Interviewer: What is the target, and where does the binder sit?

Designer: The target is the toxin CcdB from Thalassospira. The binder, a 126-residue nanobody, is modelled on a patch of strands, loops and helical segments where charged and hydrophobic side chains mix. Every structure and every effect on binding here is a computational prediction, not a measurement.

Interviewer: The target sequence is: MAKGDICCFEDGYIVDVQSDFLSELQTRVVVPLKPLAEYTIPADRLNPVIRISGDDRGEDWVLLPQFVATVGLAEIGEKVGEFEDVFALTNALDMVFHGF

The starting nanobody is: EVQLVESGGGVVQPGGSLRLSCAASGFAISDYVIYWYRQAAGIERELIASINIGGKTRYVKSVKGRFTISRDNSENTMYLQMNSLRAEDTGLYYCAKLKIDDPKSIYVTVYNPFYWGQGTLVTVSS

Predicted complex (target, then binder):
């Protein structure tokens, strides 16, 4: 698991947002991705929208940093891609933690 | 050049029907999720329906059972059949897709992530 990895989790995907410096922990801090079509959330700085290269469901996916969580390594499924825009990921998390 | 052009709007009485079209150019509609939004005067645009790459359709509660989205990939055109129209359905209707031009790796990070059409006006009045 590395920061920026997009992995299967439950009925969707998660983005690993934990520093690679902390790779020895038995948990990862993650943010869920959910289908944009299931939400009325406009795409913005808090909720970036992406395509997932390994996804075969044919959906656009919205990042929901407000639902940041910690999960155990054993709960994390197969890696399917990477959240390539590190700036967008950091900005979304900054909104949650700092408001700017 | 990516373009979306809506058509088929007009004036209709309550209970009536209209069929909207969304003609696309510069991309294949089969490669993207395509959305229908509407905007009533003084209100934010709202998502009302979508069709995903695999052809799965979704509708918000207020239009489910009355509106049907479909697409014709050979005509590169999406349709919205609107039945049992009500006064609250009045508004500008837009089709939209994300600005992601490279389906493999491009992430949308901006506040305006969609390409939009210019909209087509639907007026439901007696």
């Amino acid at each position: 698991m590395a920061k920026g990895d997009i992995c299967c989790f439950e009925d969707g995907y998660i983005v690993d947002v934990q520093s690679d410096f902390l790779s020895e922990l038995q948990t990862r801090v993650v943010v869920p991705l959910k289908p944009l079509a299931e939400y009325t959330i406009p795409a913005d700085r808090l909720n970036p929208v992406i395509r997932i290269s390994g996804d075969d469901r044919g959906e656009d996916w919205v990042l929901l940093p407000q639902f940041v969580a910690t999960v155990g390594l054993a709960e994390i499924g197969e890696k399917v891609g990477e959240f390539e825009d590190v700036f967008a990921l950091t900005n979304a998390l900054d909104m949650v933690f700092h408001g700017f | 050049e990516v373009q979306l052009v809506e058509s088929g709007g007009g004036v209709v009485q309550p209970g009536g029907s209209l069929r909207l079209s969304c003609a696309a150019s510069g991309f294949a509609i089969s490669d993207y999720v395509i959305y229908w939004y509407r905007q009533a005067a003084g209100i934010e645009r709202e998502l009302i329906a979508s069709i995903n790459i695999g052809g799965k359709t979704r509708y918000v509660k207020s239009v489910k059972g009355r509106f049907t989205i479909s697409r014709d990939n050979s005509e590169n055109t999406m349709y919205l059949q609107m039945n049992s129209l009500r006064a609250e359905d009045t508004g500008l209707y837009y089709c939209a897709k994300l600005k992601i031009d490279d389906p493999k790796s491009i992430y949308v990070t901006v506040y305006n992530p969609f390409y939009w059409g210019q909209g087509t006006l639907v007026t439901v009045s007696s």

Numbering runs sequentially along each chain, with no antibody scheme. What touches what at the start?

Designer: In CDR1, Y35 rests on target L36 and A37 and hydrogen-bonds to D60. CDR2 meets target G58 and E59, and its R58 forms salt bridges with target E38 and E59. The long CDR3 stretches across target V49 to R51 and the surrounding surface.

Interviewer: Would Y32→D leave the nanobody binding any differently?

Designer: No, predicted binding is essentially the same. The CDR1 tyrosine only grazes target R51, while aspartate forms a salt bridge with it. The cost of taking both charges out of water may cancel the gain. The starting design stays.

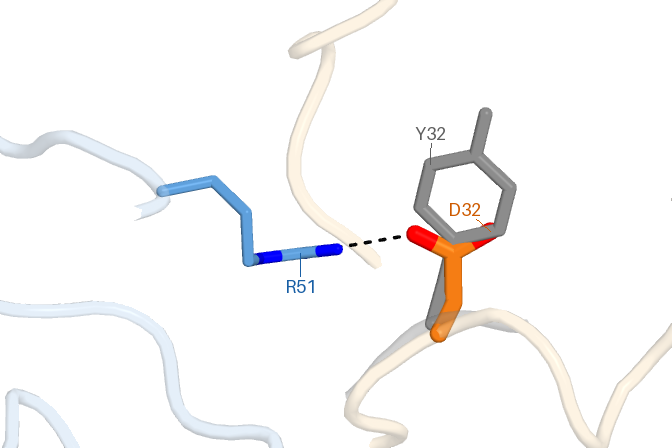
Y32→D beside target R51, with the old side chain gray, the new one orange and target residues blue. These views use one predicted model apiece and draw its polar contacts as dashes; the discussion ignores those that don't recur across predictions.

Interviewer: Is the Y111→W variant going to bind worse?

Designer: Yes, it is predicted to. The CDR3 tyrosine lies against target D44 and R45, and with tryptophan the binder has no reliable placement. The larger ring may not fit this arrangement of the loop, and tyrosine stays.

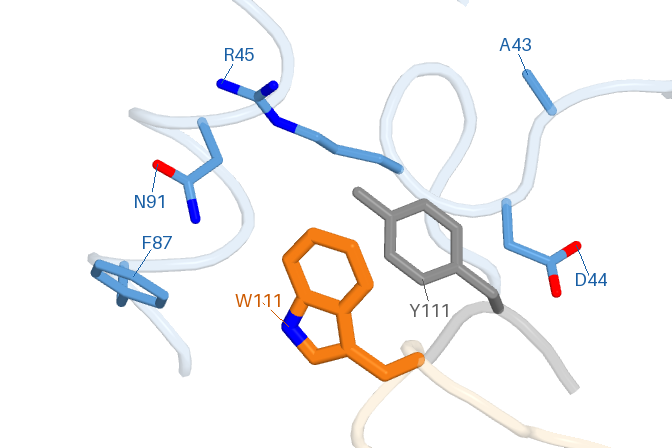
Y111→W near target A43, D44 and R45.

Interviewer: Does G54→R weaken or strengthen the association?

Designer: It strengthens the modelled association. The CDR2 glycine makes no lasting contact, whereas arginine hydrogen-bonds to the backbone of target D56 and lies against R57. Its length and hydrogen-bond donors probably let it engage a loop glycine cannot reach. This becomes the best design so far.

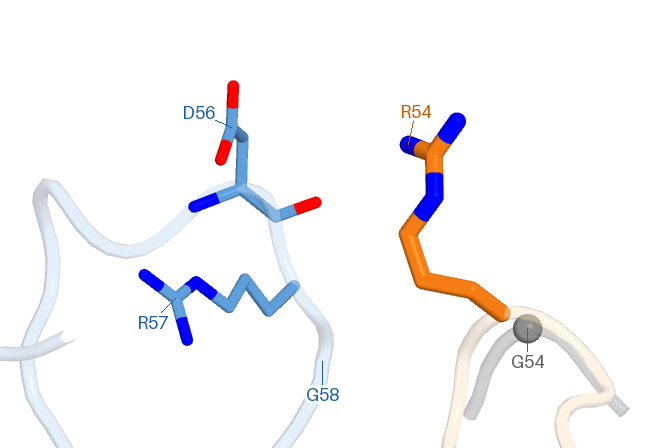
G54→R beside target D56, R57 and G58.

Interviewer: What do Y32→D, I106→F and Y111→W together do to the interaction?

Designer: They loosen it in the prediction. D32 again pairs with target R51. But where I106 touches target R51, I52 and S53, phenylalanine keeps only R51, and binder V108 loses target P48 and A88. Neither ring at 111 holds a contact in this background. The lost packing may explain the decline, though no single substitution can be blamed. None is kept.

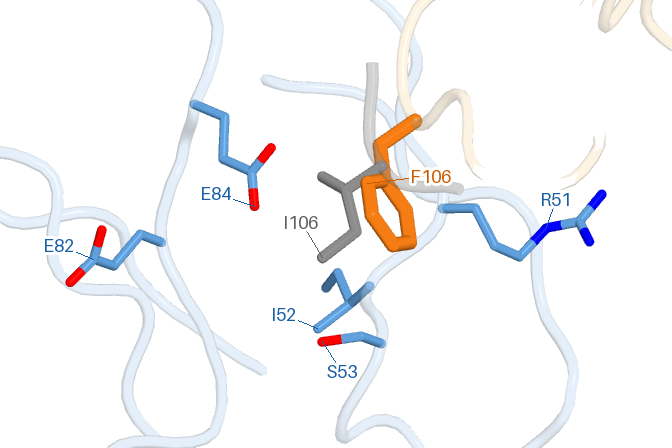
I106→F near target R51, I52 and S53.

Interviewer: How would you tag Y35→K: better, worse or tie?

Designer: Worse, by a large predicted margin. The binder no longer settles into a clear position. Lysine could in principle pair with target D60, but it lacks the broad ring that covers target L36 and A37. Tyrosine seems to suit this spot by packing and hydrogen-bonding at once.

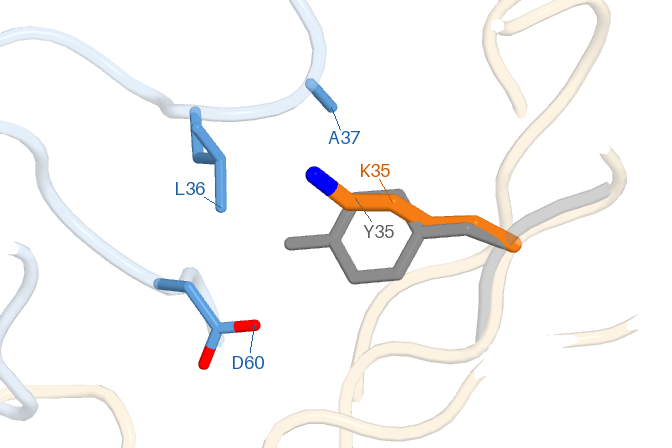
Y35→K laid onto the earlier design's pose, with target L36, A37 and D60.

Interviewer: Would Y35→D, I53→L and I100→T change binding relative to the best design so far?

Designer: Yes, it is expected to be far weaker, and the binder's placement becomes uncertain. Besides Y35, these substitutions replace I53 on target G58 and I100 on target R51. Aspartate at 35 removes the ring and could repel target D60, which makes it a suspect, but the three effects are not separated.

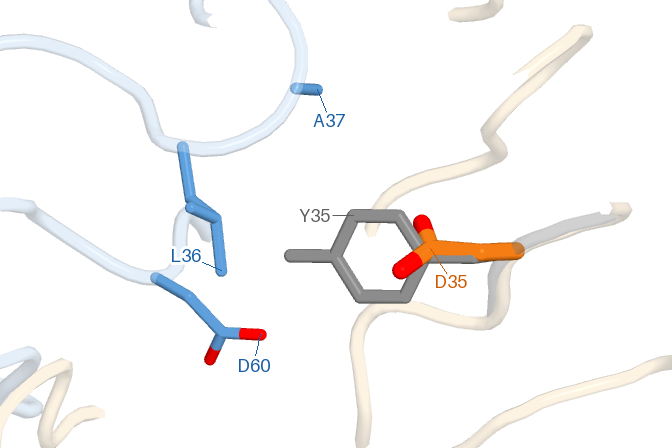
Y35→D laid onto the earlier design's pose, with target L36, A37 and D60.

Interviewer: Is a variant with V33→A, P103→R and Y111→F going to bind worse?

Designer: Yes, far worse by prediction, with no dependable bound arrangement. Beforehand, V33 sits against target E59 and D60, the P103 backbone hydrogen-bonds to target R51, and Y111 has no stable contact. Reduced packing at 33 or the loss of proline's restraint on CDR3 could each contribute.

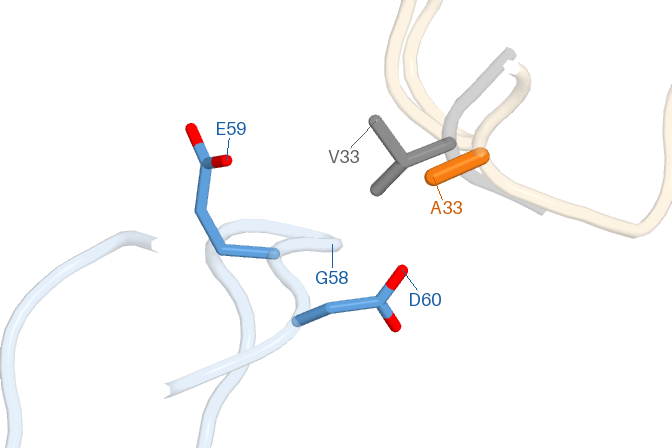
V33→A beside target G58, E59 and D60.

Interviewer: Do V33→P, R54→G and T109→S weaken or strengthen the association?

Designer: They weaken the computed association. Proline keeps valine's contacts with target E59 and D60, and serine, like threonine, only brushes target P48 and V49. Glycine at 54 gives up target D56 and R57. That reverses the earlier gain and is the likeliest cause, so the G54→R design stays.

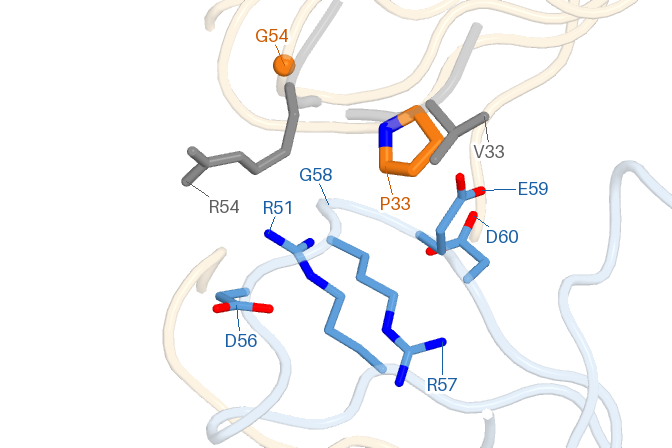
V33→P and R54→G near target D56 through D60.

Interviewer: Say what I106→F, Y107→G and Y111→W do to the interaction.

Designer: They tighten it greatly in the model. Y107 only skims target V49 to R51, but glycine there makes backbone-to-backbone hydrogen bonds with target R51 and E84. F106 retains isoleucine's contacts with target R51, I52 and S53. Position 111 goes from no stable contact to a tryptophan nestled against target R45, L46, P48 and A88. Binder V108 leaves target P48 and A88, while binder T109 gains target P48 and F83. This is the new best design so far.

Interviewer: Two of those substitutions appear in an earlier variant that fares worse. What differs?

Designer: That variant has D32 and still has Y107. Since Y32→D alone is about neutral, I infer that glycine lets the CDR3 backbone approach the target and bring tryptophan into place. No variant tests the glycine alone, so the credit belongs to the combination.

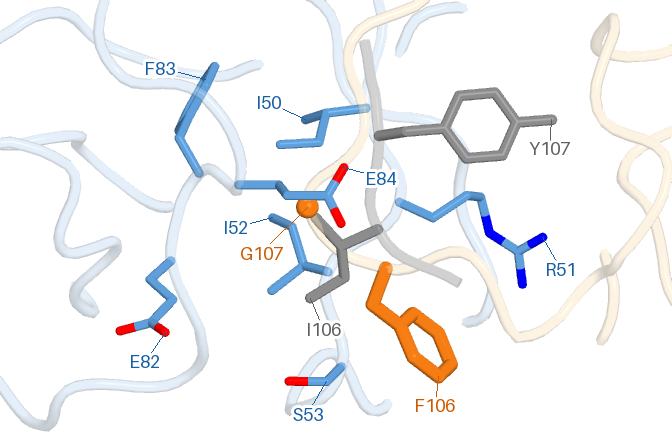
I106→F and Y107→G near target R51, I52, S53 and E84.

Interviewer: Better, worse or tie for W111→L?

Designer: Worse, and the predicted drop is large. Of tryptophan's partners, leucine keeps only target P48. Binder F106 also loses target R51 and I52. Being hydrophobic is evidently not enough here: the wide ring probably spans the patch and steadies the rest of the loop. W111 stays.

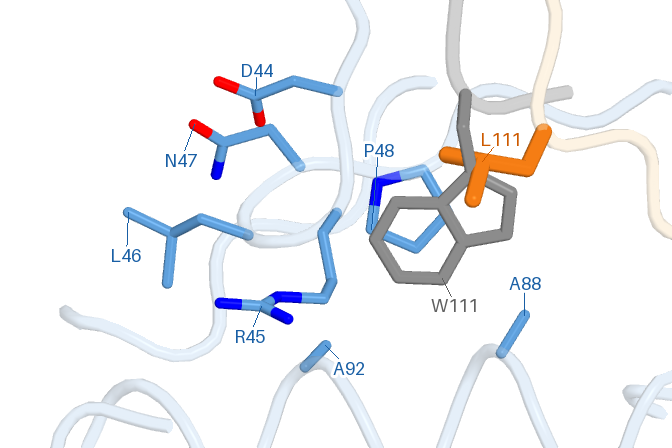
W111→L near target R45, L46, P48 and A88.

Interviewer: Would D31→W, Y35→M and W111→L leave binding any different?

Designer: Yes, it is predicted to be much weaker, with no trustworthy placement. D31 has only a glancing contact with target R51, but the other substitutions remove two well-packed aromatic rings. W111→L is already damaging alone, so this says little about the other two.

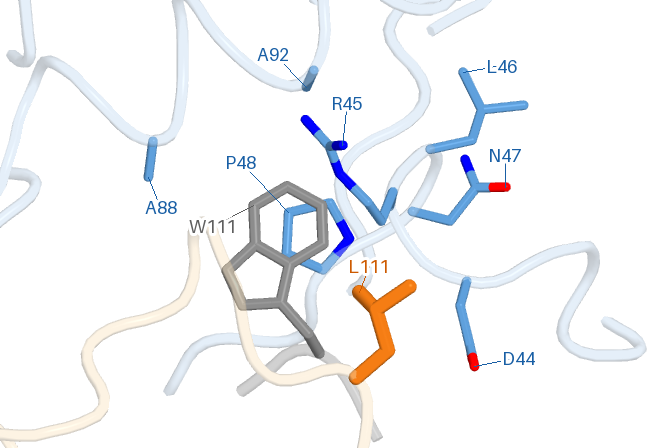
W111→L laid onto the earlier design's pose, with target R45, L46, P48 and A88.

Interviewer: Is N52→S going to bind worse?

Designer: Yes, modelled binding is worse. The CDR2 asparagine hydrogen-bonds to target E59 and the backbone of target R57. Serine hardly reaches that loop. It is polar too, but apparently too short to make the same bonds.

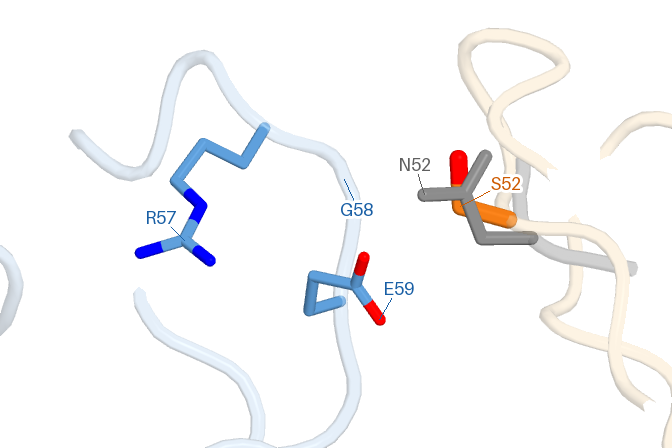
N52→S beside target R57, G58 and E59.

Interviewer: Do S50→K, F106→M and G107→F weaken or strengthen the association?

Designer: They sharply weaken the predicted association, leaving the binder's position unresolved. S50 just grazes target A37, while F106 and G107 hold the stretch around target R51. A bulky residue at 107 could obstruct the backbone pairing, although the other substitutions may also hurt.

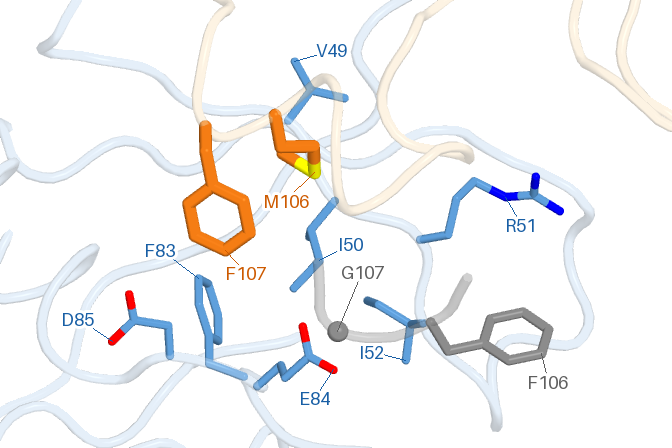
F106→M and G107→F laid onto the earlier design's pose, with target R51, I52 and E84.

Interviewer: What does I53→L do to the interaction?

Designer: Nothing notable; the computed interaction holds. Both residues lie against target G58 and make the same backbone-to-backbone hydrogen bond with it, which probably depends little on side-chain branching. Isoleucine stays.

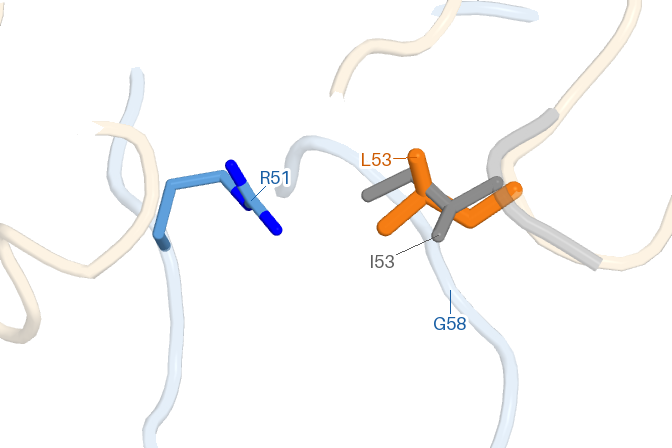
I53→L near target R51 and G58.

Interviewer: Tag F114→I as better, worse or tie.

Designer: Worse, according to the prediction. The CDR3 phenylalanine packs against target L36 and I41, whereas isoleucine loses I41 and scarcely meets L36. The ring's reach seems necessary to cover both hydrophobic side chains.

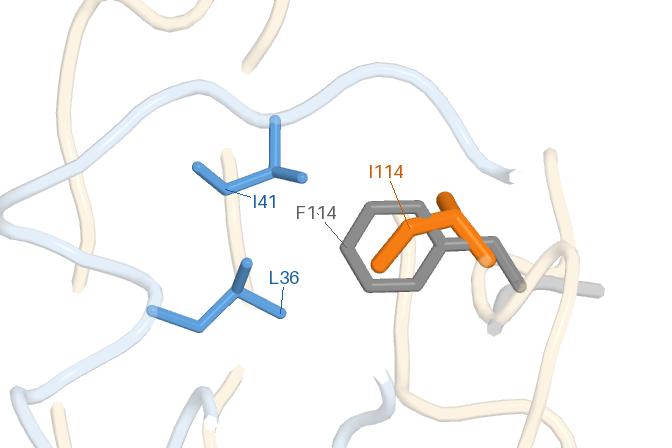
F114→I beside target L36 and I41.

Interviewer: Would P103→T make the nanobody bind any differently?

Designer: Yes, it is expected to bind far more weakly. Proline's backbone hydrogen bond to target R51 disappears, and threonine finds no lasting contact. The binder shifts, with its L98 and F106 also losing target R51. Threonine has a backbone carbonyl too, so proline's contribution is probably to shape the loop.

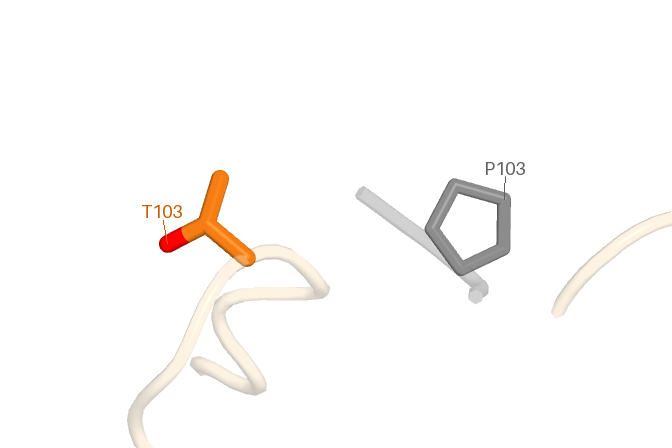
P103→T, with the old binder laid onto the new pose.

Interviewer: Is the variant with G107→V, V108→K and W111→D going to bind worse?

Designer: Yes, far worse in the model, and the binder moves. Valine at 107 touches target P48 but lacks glycine's backbone bonds. Lysine at 108 loses the contact with target E84, and aspartate at 111 keeps none of tryptophan's packing. Several CDR3 supports go together, so their shares cannot be assigned.

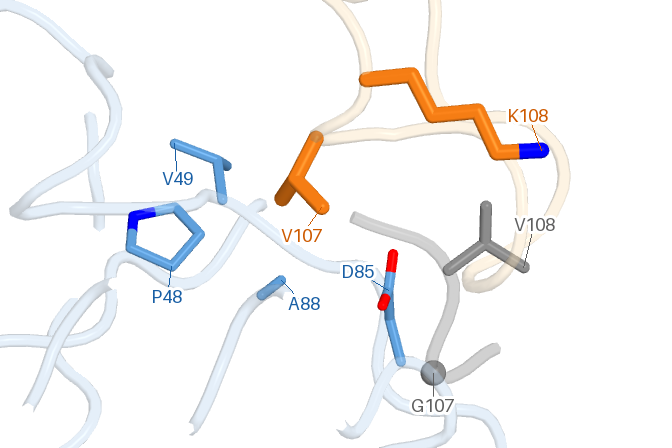
G107→V and V108→K near target P48, V49, D85 and A88, with the old binder laid onto the new pose.

Interviewer: Which design is best overall?

Designer: The one carrying G54→R, I106→F, Y107→G and Y111→W. It is predicted to bind far better than the start, with moderate confidence in its interface.

Its sequence is: EVQLVESGGGVVQPGGSLRLSCAASGFAISDYVIYWYRQAAGIERELIASINIRGKTRYVKSVKGRFTISRDNSENTMYLQMNSLRAEDTGLYYCAKLKIDDPKSFGVTVWNPFYWGQGTLVTVSS

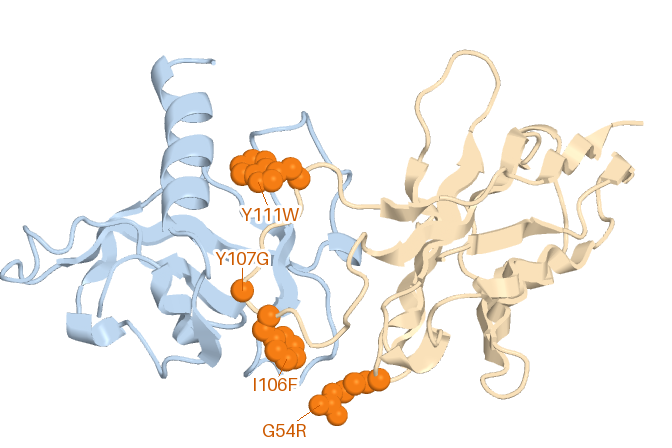
The final complex, with the target pale blue, the binder pale orange and side chains that differ from the start as orange spheres.

Interviewer: What does this target want from a binder?

Designer: The predictions favor a CDR3 that lies close enough to pair backbones, G107 with target R51 and E84, and V110 with target V49. P103 appears to support that shape, and F106 packs alongside, though its own benefit is not isolated. They favor aromatic rings at three places: Y35 against target L36, A37 and D60, F114 across target L36 and I41, and W111 around target P48, provided the loop can deliver it. In CDR2 they favor N52 and R54, polar side chains long enough to hydrogen-bond to the target's D56 to E59 loop, while 53 accepts isoleucine or leucine.

They argue against trading those three rings for aliphatic or charged side chains, shortening 52 or 54, replacing P103 and, probably, adding bulk at 107. An extra salt bridge from position 32 brings no predicted gain.